User: The target is a universal stress protein from Nocardioides: MTVITGTDGSERAERAVTTAAGVALALGQPLVVVTVHREFGGETFGRLDEEQLMHPSEHAGAIANQSARRVVEEFPGLVAEGRAYAGKPAEGLLLAAADVDASLIVVGNRRVQGAGRVLGSIASEVTRQAPCDVYIAHTQE

The starting binder is this nanobody, numbered sequentially along its chain: QVQLVESGGGLVQAGGSLRLSCAASGFTVSTYNMYWYRQAPGKEREWVAAIWSDTGSTEYADSVKGRFTISRDNAKNTVYLQMNSLKPEDTAVYYCYVLIRRGYWGQGTQVTVSA

A model of the two together, with the target as the first chain:
């Protein structure tokens, strides 16, 4: 049983990761932090040196791994890792959940809009299609 | 059946070296991220090192960086942890770990570093 969450490296996403880490530790389950990237490689988004390009999956993996390392240090006993997936954010989270037979997907909320609660597009799509429970983390303070 | 078997632990004096092995079966080590964790008596299990499946890039906990090296031998389906400049605070049971559809742990190997 595994807990899934996503990050793009932003402060808001990292708050959801922190919530996911606390839940995963309390459940005694490993956490997988997912970063989703564009499918087409060859475009630069960072350099290791002047002569070298980083593939999108390597960059996404670095973001996810940095987030996972942060929470393993913050939450003693937590088991966590980062993974990169290609595609659209919600699709990447759902693929990750299938890969590890996830028990829970933690997604951040968006601002409440309109007459009632309205989830962001990622949270809404994940909730509709998830093969497991979905936890909506409050990321606005 | 996924199985991880650690070996190579033992008693060593401070400043010494050990190489741990994690023999894997039921999966290919290059397909998944592989990890070493350790647990000292009375403490929570902590992450030590990782090797990433796609790039082979490695990462280390700050407490072991520069002293420990994780590597893999794909022909032997084995992951290693070379531990140099060992300190008494490195004393722990060392576990190999992989996440496939679920987490799998080896039985652990004891490392004891005497002053």
């Amino acid at each position: 049983m595994t807990v899934i969450t996503g990050t793009d490296g932003s402060e808001r996403a990292e708050r959801a990761v922190t919530t996911a880490a606390g839940v995963a530790l309390a459940l005694g389950q490993p956490l997988v932090v997912v970063t989703v990237h564009r499918e087409f490689g060859g475009e630069t988004f960072g350099r290791l040196d002047e002569e070298q390009l980083m593939h999108p999956s390597e960059h996404a993996g670095a973001i996810a791994n940095q987030s996972a390392r942060r929470v393993v240090e913050e939450f003693p006993g937590l088991v966590a890792e980062g993974r990169a997936y290609a595609g659209k954010p919600a699709e990447g989270l759902l693929l990750a959940a299938a890969d590890v037979d996830a028990s829970l997907i933690v997604v951040g909320n968006r601002r409440v809009q309109g007459a009632g609660r309205v989830l962001g597009s990622i949270a809404s799509e994940v909730t509709r299609q998830a093969p497991c429970d979905v936890y909506i983390a409050h990321t606005q303070e | 059946q996924v199985q991880l078997v650690e070996s190579g632990g033992g008693l060593v004096q401070a400043g010494g070296s050990l190489r741990l092995s994690c023999a894997a079966s039921g999966f290919t080590v290059s397909t998944y991220n592989m990890y070493w964790y350790r647990q000292a008596p009375g403490k929570e299990r902590e992450w030590v090192a990782a090797i990433w499946s796609d790039t082979g890039s490695t990462e280390y906990a700050d407490s072991v960086k520069g002293r420990f090296t994780i590597s893999r031998d794909n022909a032997k389906n084995t992951v290693y942890l070379q531990m140099n400049s060992l300190k008494p605070e490195d004393t722990a049971v060392y576990y190999c770990y992989v996440l496939i559809r679920r987490g799998y742990w080896g039985q652990g190997t004891q490392v004891t570093v005497s002053a």

Where does it sit?

Reply: It lies across the target's strand from Val79 to Arg83 and reaches the helix carrying Asn65, Arg69 and Val72. The nanobody uses both its CDR loops and its framework, with Tyr37, Tyr97 and Trp105 gathered around the target's Val79. All structures here are computed, and the binding verdicts derive from them, with nothing measured.

User: What does Arg101 to Lys do in the binder's CDR3?

Reply: The modelled interaction gets stronger, and this design becomes the incumbent. Arginine hydrogen-bonds to the backbone of the target's Ala98. Lysine keeps that bond, adds one to the backbone of Asp99, rests against that residue and forms a salt bridge with the target's Asp101. Its compact charged tip probably fits this acidic helix end better.

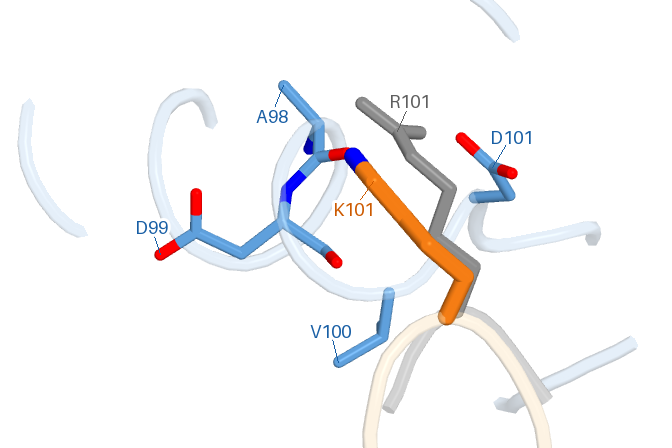
Arg101 to Lys beside the target's Ala98, Asp99, Val100 and Asp101, with the old side chain gray, the new one orange and target residues blue. These views use one predicted model apiece and draw its polar contacts as dashes; the text follows the consensus of the predictions, so the two can differ.

User: And next door, Ile100 to Leu?

Reply: Predicted binding is essentially unchanged, so isoleucine stays. It only grazes the target's Arg83, Asp99 and Val100, and leucine, similarly sized and hydrophobic, brushes the latter two.

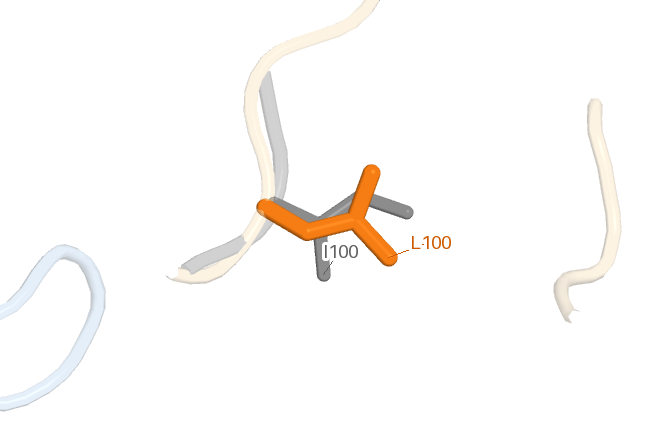
Ile100 to Leu, with no target residue near enough to draw.

User: What about Asn33 to Tyr in CDR1?

Reply: It is a far poorer predicted binder. Asparagine hydrogen-bonds to the target's Glu81 and the backbone of Gly82, whereas the tyrosine design has no reliable docked structure. A bulky ring presumably cannot replace a small amide so close to the strand.

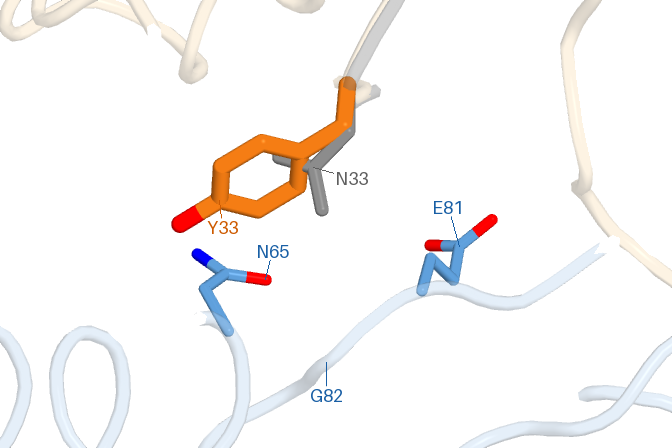
Asn33 to Tyr, overlaid on the earlier pose, with the target's Asn65, Glu81 and Gly82.

User: How does Gly103 to Ala in CDR3 fare?

Reply: This substitution is predicted to strengthen binding and joins Lys101 in the incumbent. Glycine has no consistent contact, while alanine lightly touches the target's Pro30. The binder's Tyr37 also gains a hydrogen bond to the backbone of the target's Ala80. With so little direct contact, the methyl group may act by steadying the loop.

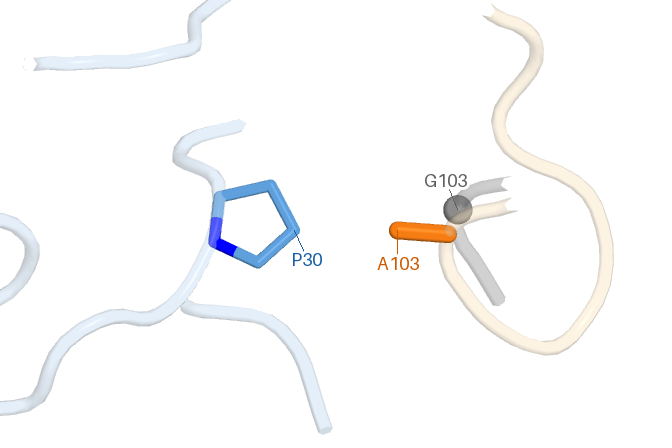
Ala in place of Gly103, near the target's Pro30.

User: Suppose the binder's Ile100 goes to Phe.

Reply: The modelled interaction gets much weaker. Both side chains only skim the target around Asp99 and Val100, but the binder's Tyr37 loses its bond to Ala80, and Lys101 loses its Ala98 bond and its packing against Asp99. The ring may disturb how CDR3 sits.

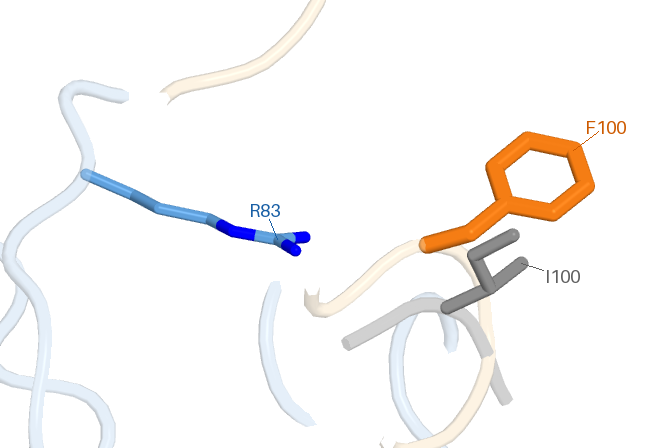
Ile100 to Phe, with the target's Arg83.

User: And Leu99 to Phe, in the same loop?

Reply: Predicted binding weakens sharply. Leucine lies against the target's Glu81 and Val100, and its backbone hydrogen-bonds to Arg83. Phenylalanine keeps these and extends its packing to Thr2, Pro30, Val32 and Arg83. New contacts also appear elsewhere, but the binder's Asn33 loses its bond to Glu81, and Lys101 its hold on Ala98 and its packing on Asp99. The extra bulk seems to displace valuable neighbours.

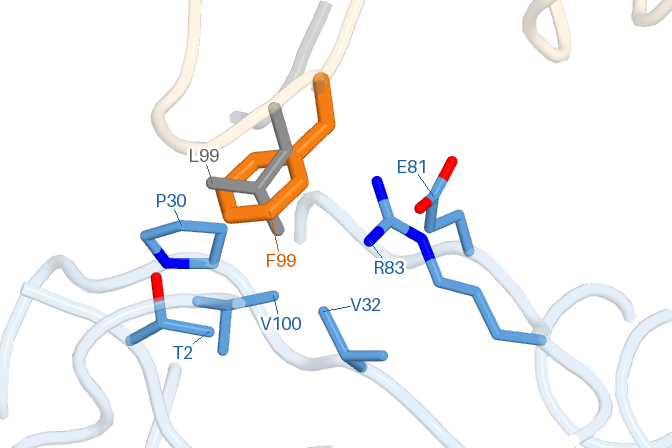
Leu99 to Phe among the target's Thr2, Pro30, Val32, Glu81, Arg83 and Val100.

User: What happens with Tyr97 to Arg, at the base of CDR3?

Reply: The result is a much poorer predicted binder. Tyrosine covers the target's Val79, and with arginine no trustworthy complex emerges. A flexible, charged chain is probably a bad partner for that hydrophobic spot.

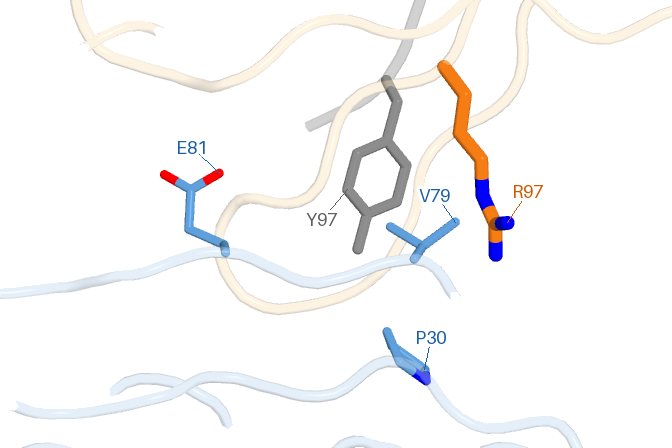
Tyr97 to Arg, with the target's Pro30, Val79 and Glu81.

User: Then Tyr97 to Leu?

Reply: This is predicted to weaken binding greatly, although leucine still meets the target's Val79. The binder's Leu99 shifts from Glu81 to Pro30, and the bonds from Tyr37 to Ala80 and Lys101 to Ala98 disappear. New hydrogen bonds from the binder's Tyr35 and Arg45 do not compensate. Hydrophobicity alone appears insufficient, and the ring's shape may support the surrounding contacts.

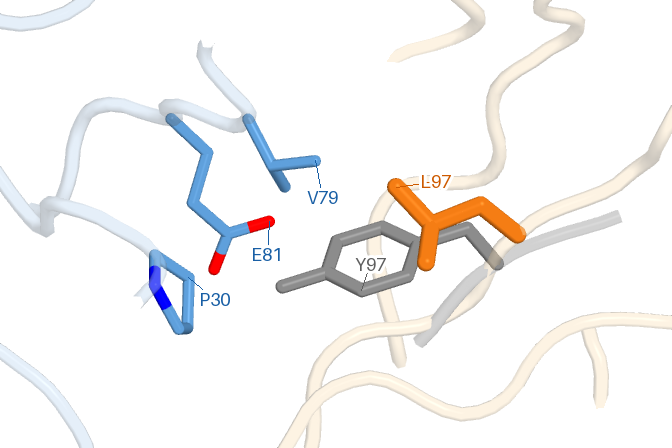
Tyr97 to Leu beside the target's Pro30, Val79 and Glu81.

User: What does Leu99 to Arg give?

Reply: A far weaker modelled interaction, with no dependable placement on the target. Arginine might seem a partner for the target's Glu81, but leucine's niche is also bordered by Val100 and Arg83, and probably suits neither that length nor that charge.

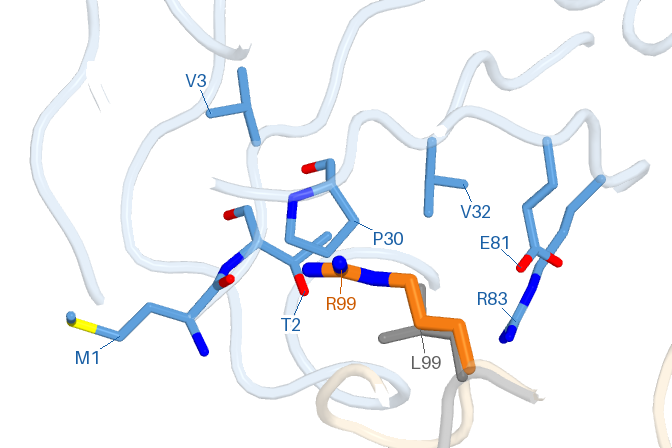
Leu99 to Arg, superimposed on the earlier pose, with target residues including Thr2, Pro30, Val32, Glu81 and Arg83.

User: How about Ile100 to Asp?

Reply: Predicted binding falls steeply. Like isoleucine, aspartate hardly reaches the target's Asp99 and Val100, but the bond from the binder's Tyr37 to Ala80 goes. Repulsion from Asp99 could contribute. Since phenylalanine also fares badly and leucine is tolerated, the loop may need a medium aliphatic residue here.

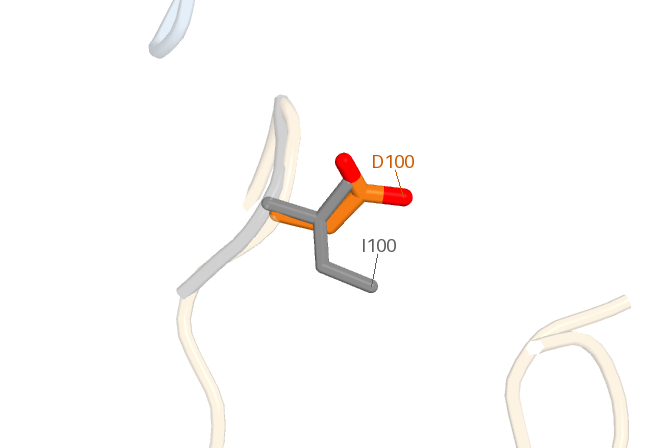
Asp replacing Ile100, with no target residue close enough to show.

User: Back in CDR1, what about Tyr35 to Thr?

Reply: It is a better predicted binder and becomes the incumbent, keeping Lys101 and Ala103. Tyrosine leans on the target's Glu81, while threonine makes no lasting contact. The contacts do not explain the gain, though removing the ring might relieve crowding.

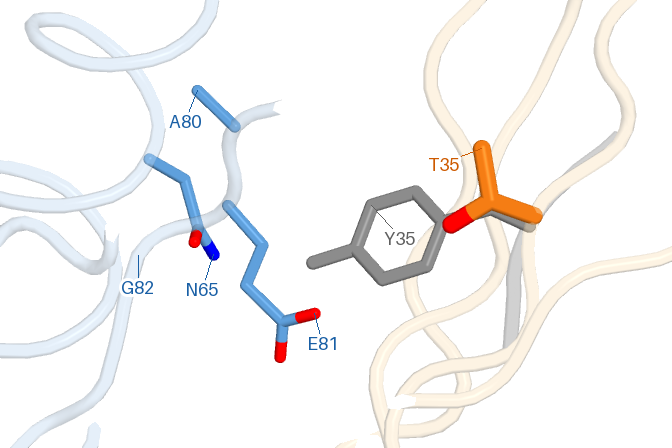
Tyr35 to Thr, with the target's Asn65, Ala80, Glu81 and Gly82.

User: And Leu99 to Ile on that design?

Reply: The modelled interaction gets weaker, so leucine stays. Isoleucine retains the Glu81 packing and the backbone bond to Arg83, but trades the target's Val100 for Thr2, Pro30 and Val32. Alongside phenylalanine and arginine, this suggests that leucine's particular shape matters more than touching additional residues.

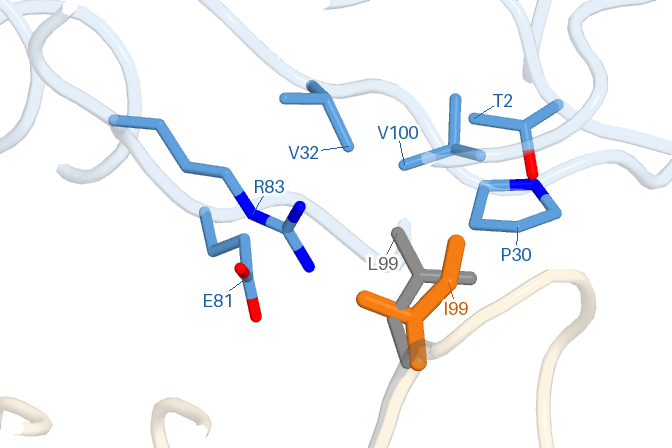
Leu99 to Ile amid the target's Thr2, Pro30, Val32, Glu81, Arg83 and Val100.

User: What is the effect of Tyr97 to Trp?

Reply: It is predicted to weaken binding, though less severely than arginine or leucine there. Tryptophan keeps tyrosine's contact with the target's Val79 and spreads onto Glu81, which the binder's Leu99 then loses. An aromatic ring seems suitable, but the larger one may intrude on its neighbour.

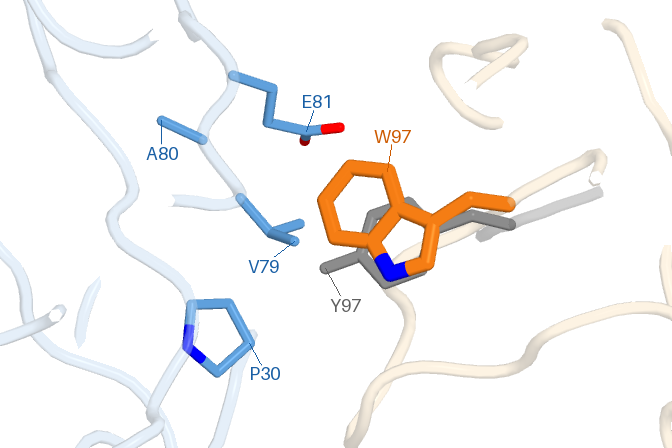
Tyr97 to Trp, with the target's Pro30, Val79, Ala80 and Glu81.

User: And Asn33 to Asp?

Reply: That makes a far poorer predicted binder, without a credible bound arrangement. Asparagine nestles against the target's Glu81 and hydrogen-bonds to it and to the Gly82 backbone. Aspartate matches the size but lacks the amide donor and brings negative charge beside a glutamate. Taken with tyrosine, this suggests both size and hydrogen bonding matter.

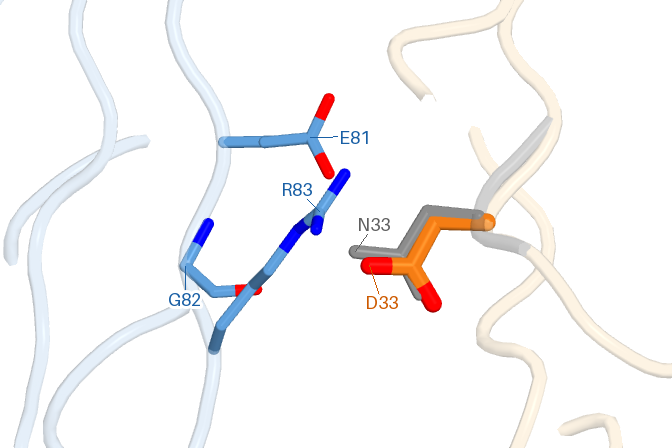
Asn33 to Asp, placed on the earlier pose, with the target's Glu81, Gly82 and Arg83.

User: What about Trp52 to Glu in CDR2?

Reply: The modelled interaction becomes much weaker. Tryptophan rests on the target's Asn65, and the glutamate design finds no convincing pose. The broad ring likely supplies packing that a smaller, charged chain cannot.

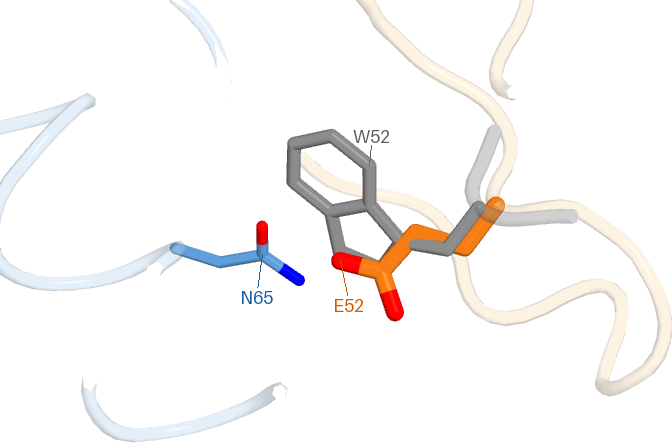
Trp52 to Glu beside the target's Asn65.

User: Which design is best overall?

Reply: The incumbent carrying Tyr35 to Thr, Arg101 to Lys and Gly103 to Ala. It is a far better predicted binder than the start, with a confidently modelled interface, and its sequence is: QVQLVESGGGLVQAGGSLRLSCAASGFTVSTYNMTWYRQAPGKEREWVAAIWSDTGSTEYADSVKGRFTISRDNAKNTVYLQMNSLKPEDTAVYYCYVLIKRAYWGQGTQVTVSA

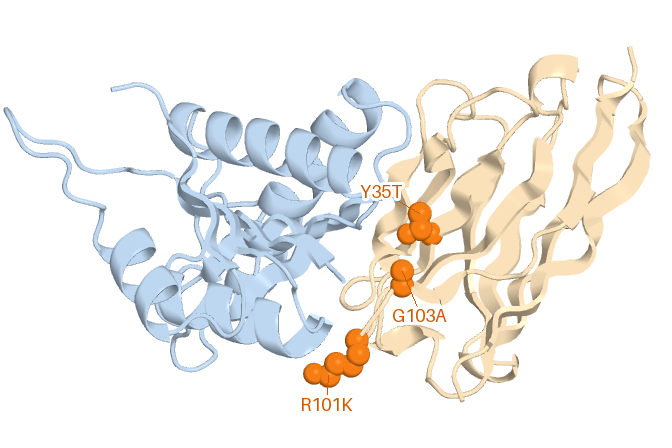
The final complex, with the target pale blue, the binder pale orange and side chains that differ from the start as orange spheres.

User: So what does this target want from a binder?

Reply: The predictions favor a close fit along its Val79 to Arg83 strand. On the binder, that means a small amide at 33 for Glu81 and Gly82, tyrosine at 97 over Val79, and leucine at 99 against Glu81 and Val100. Tryptophan at 52 covers the target's Asn65, and lysine at 101 meets its Ala98 and Asp99, although the salt bridge to Asp101 is absent from the final model. The binder's Tyr37, Trp47 and Trp105 add framework packing, but their alternatives are untested.

Positions with little direct contact count too: threonine is favored at 35, alanine at 103, and isoleucine or leucine at 100. The predictions argue against charges at 33, 52, 97, 99 and 100, against bulkier rings at those CDR3 positions or at 33, and against gaining contacts at the expense of a neighbour's.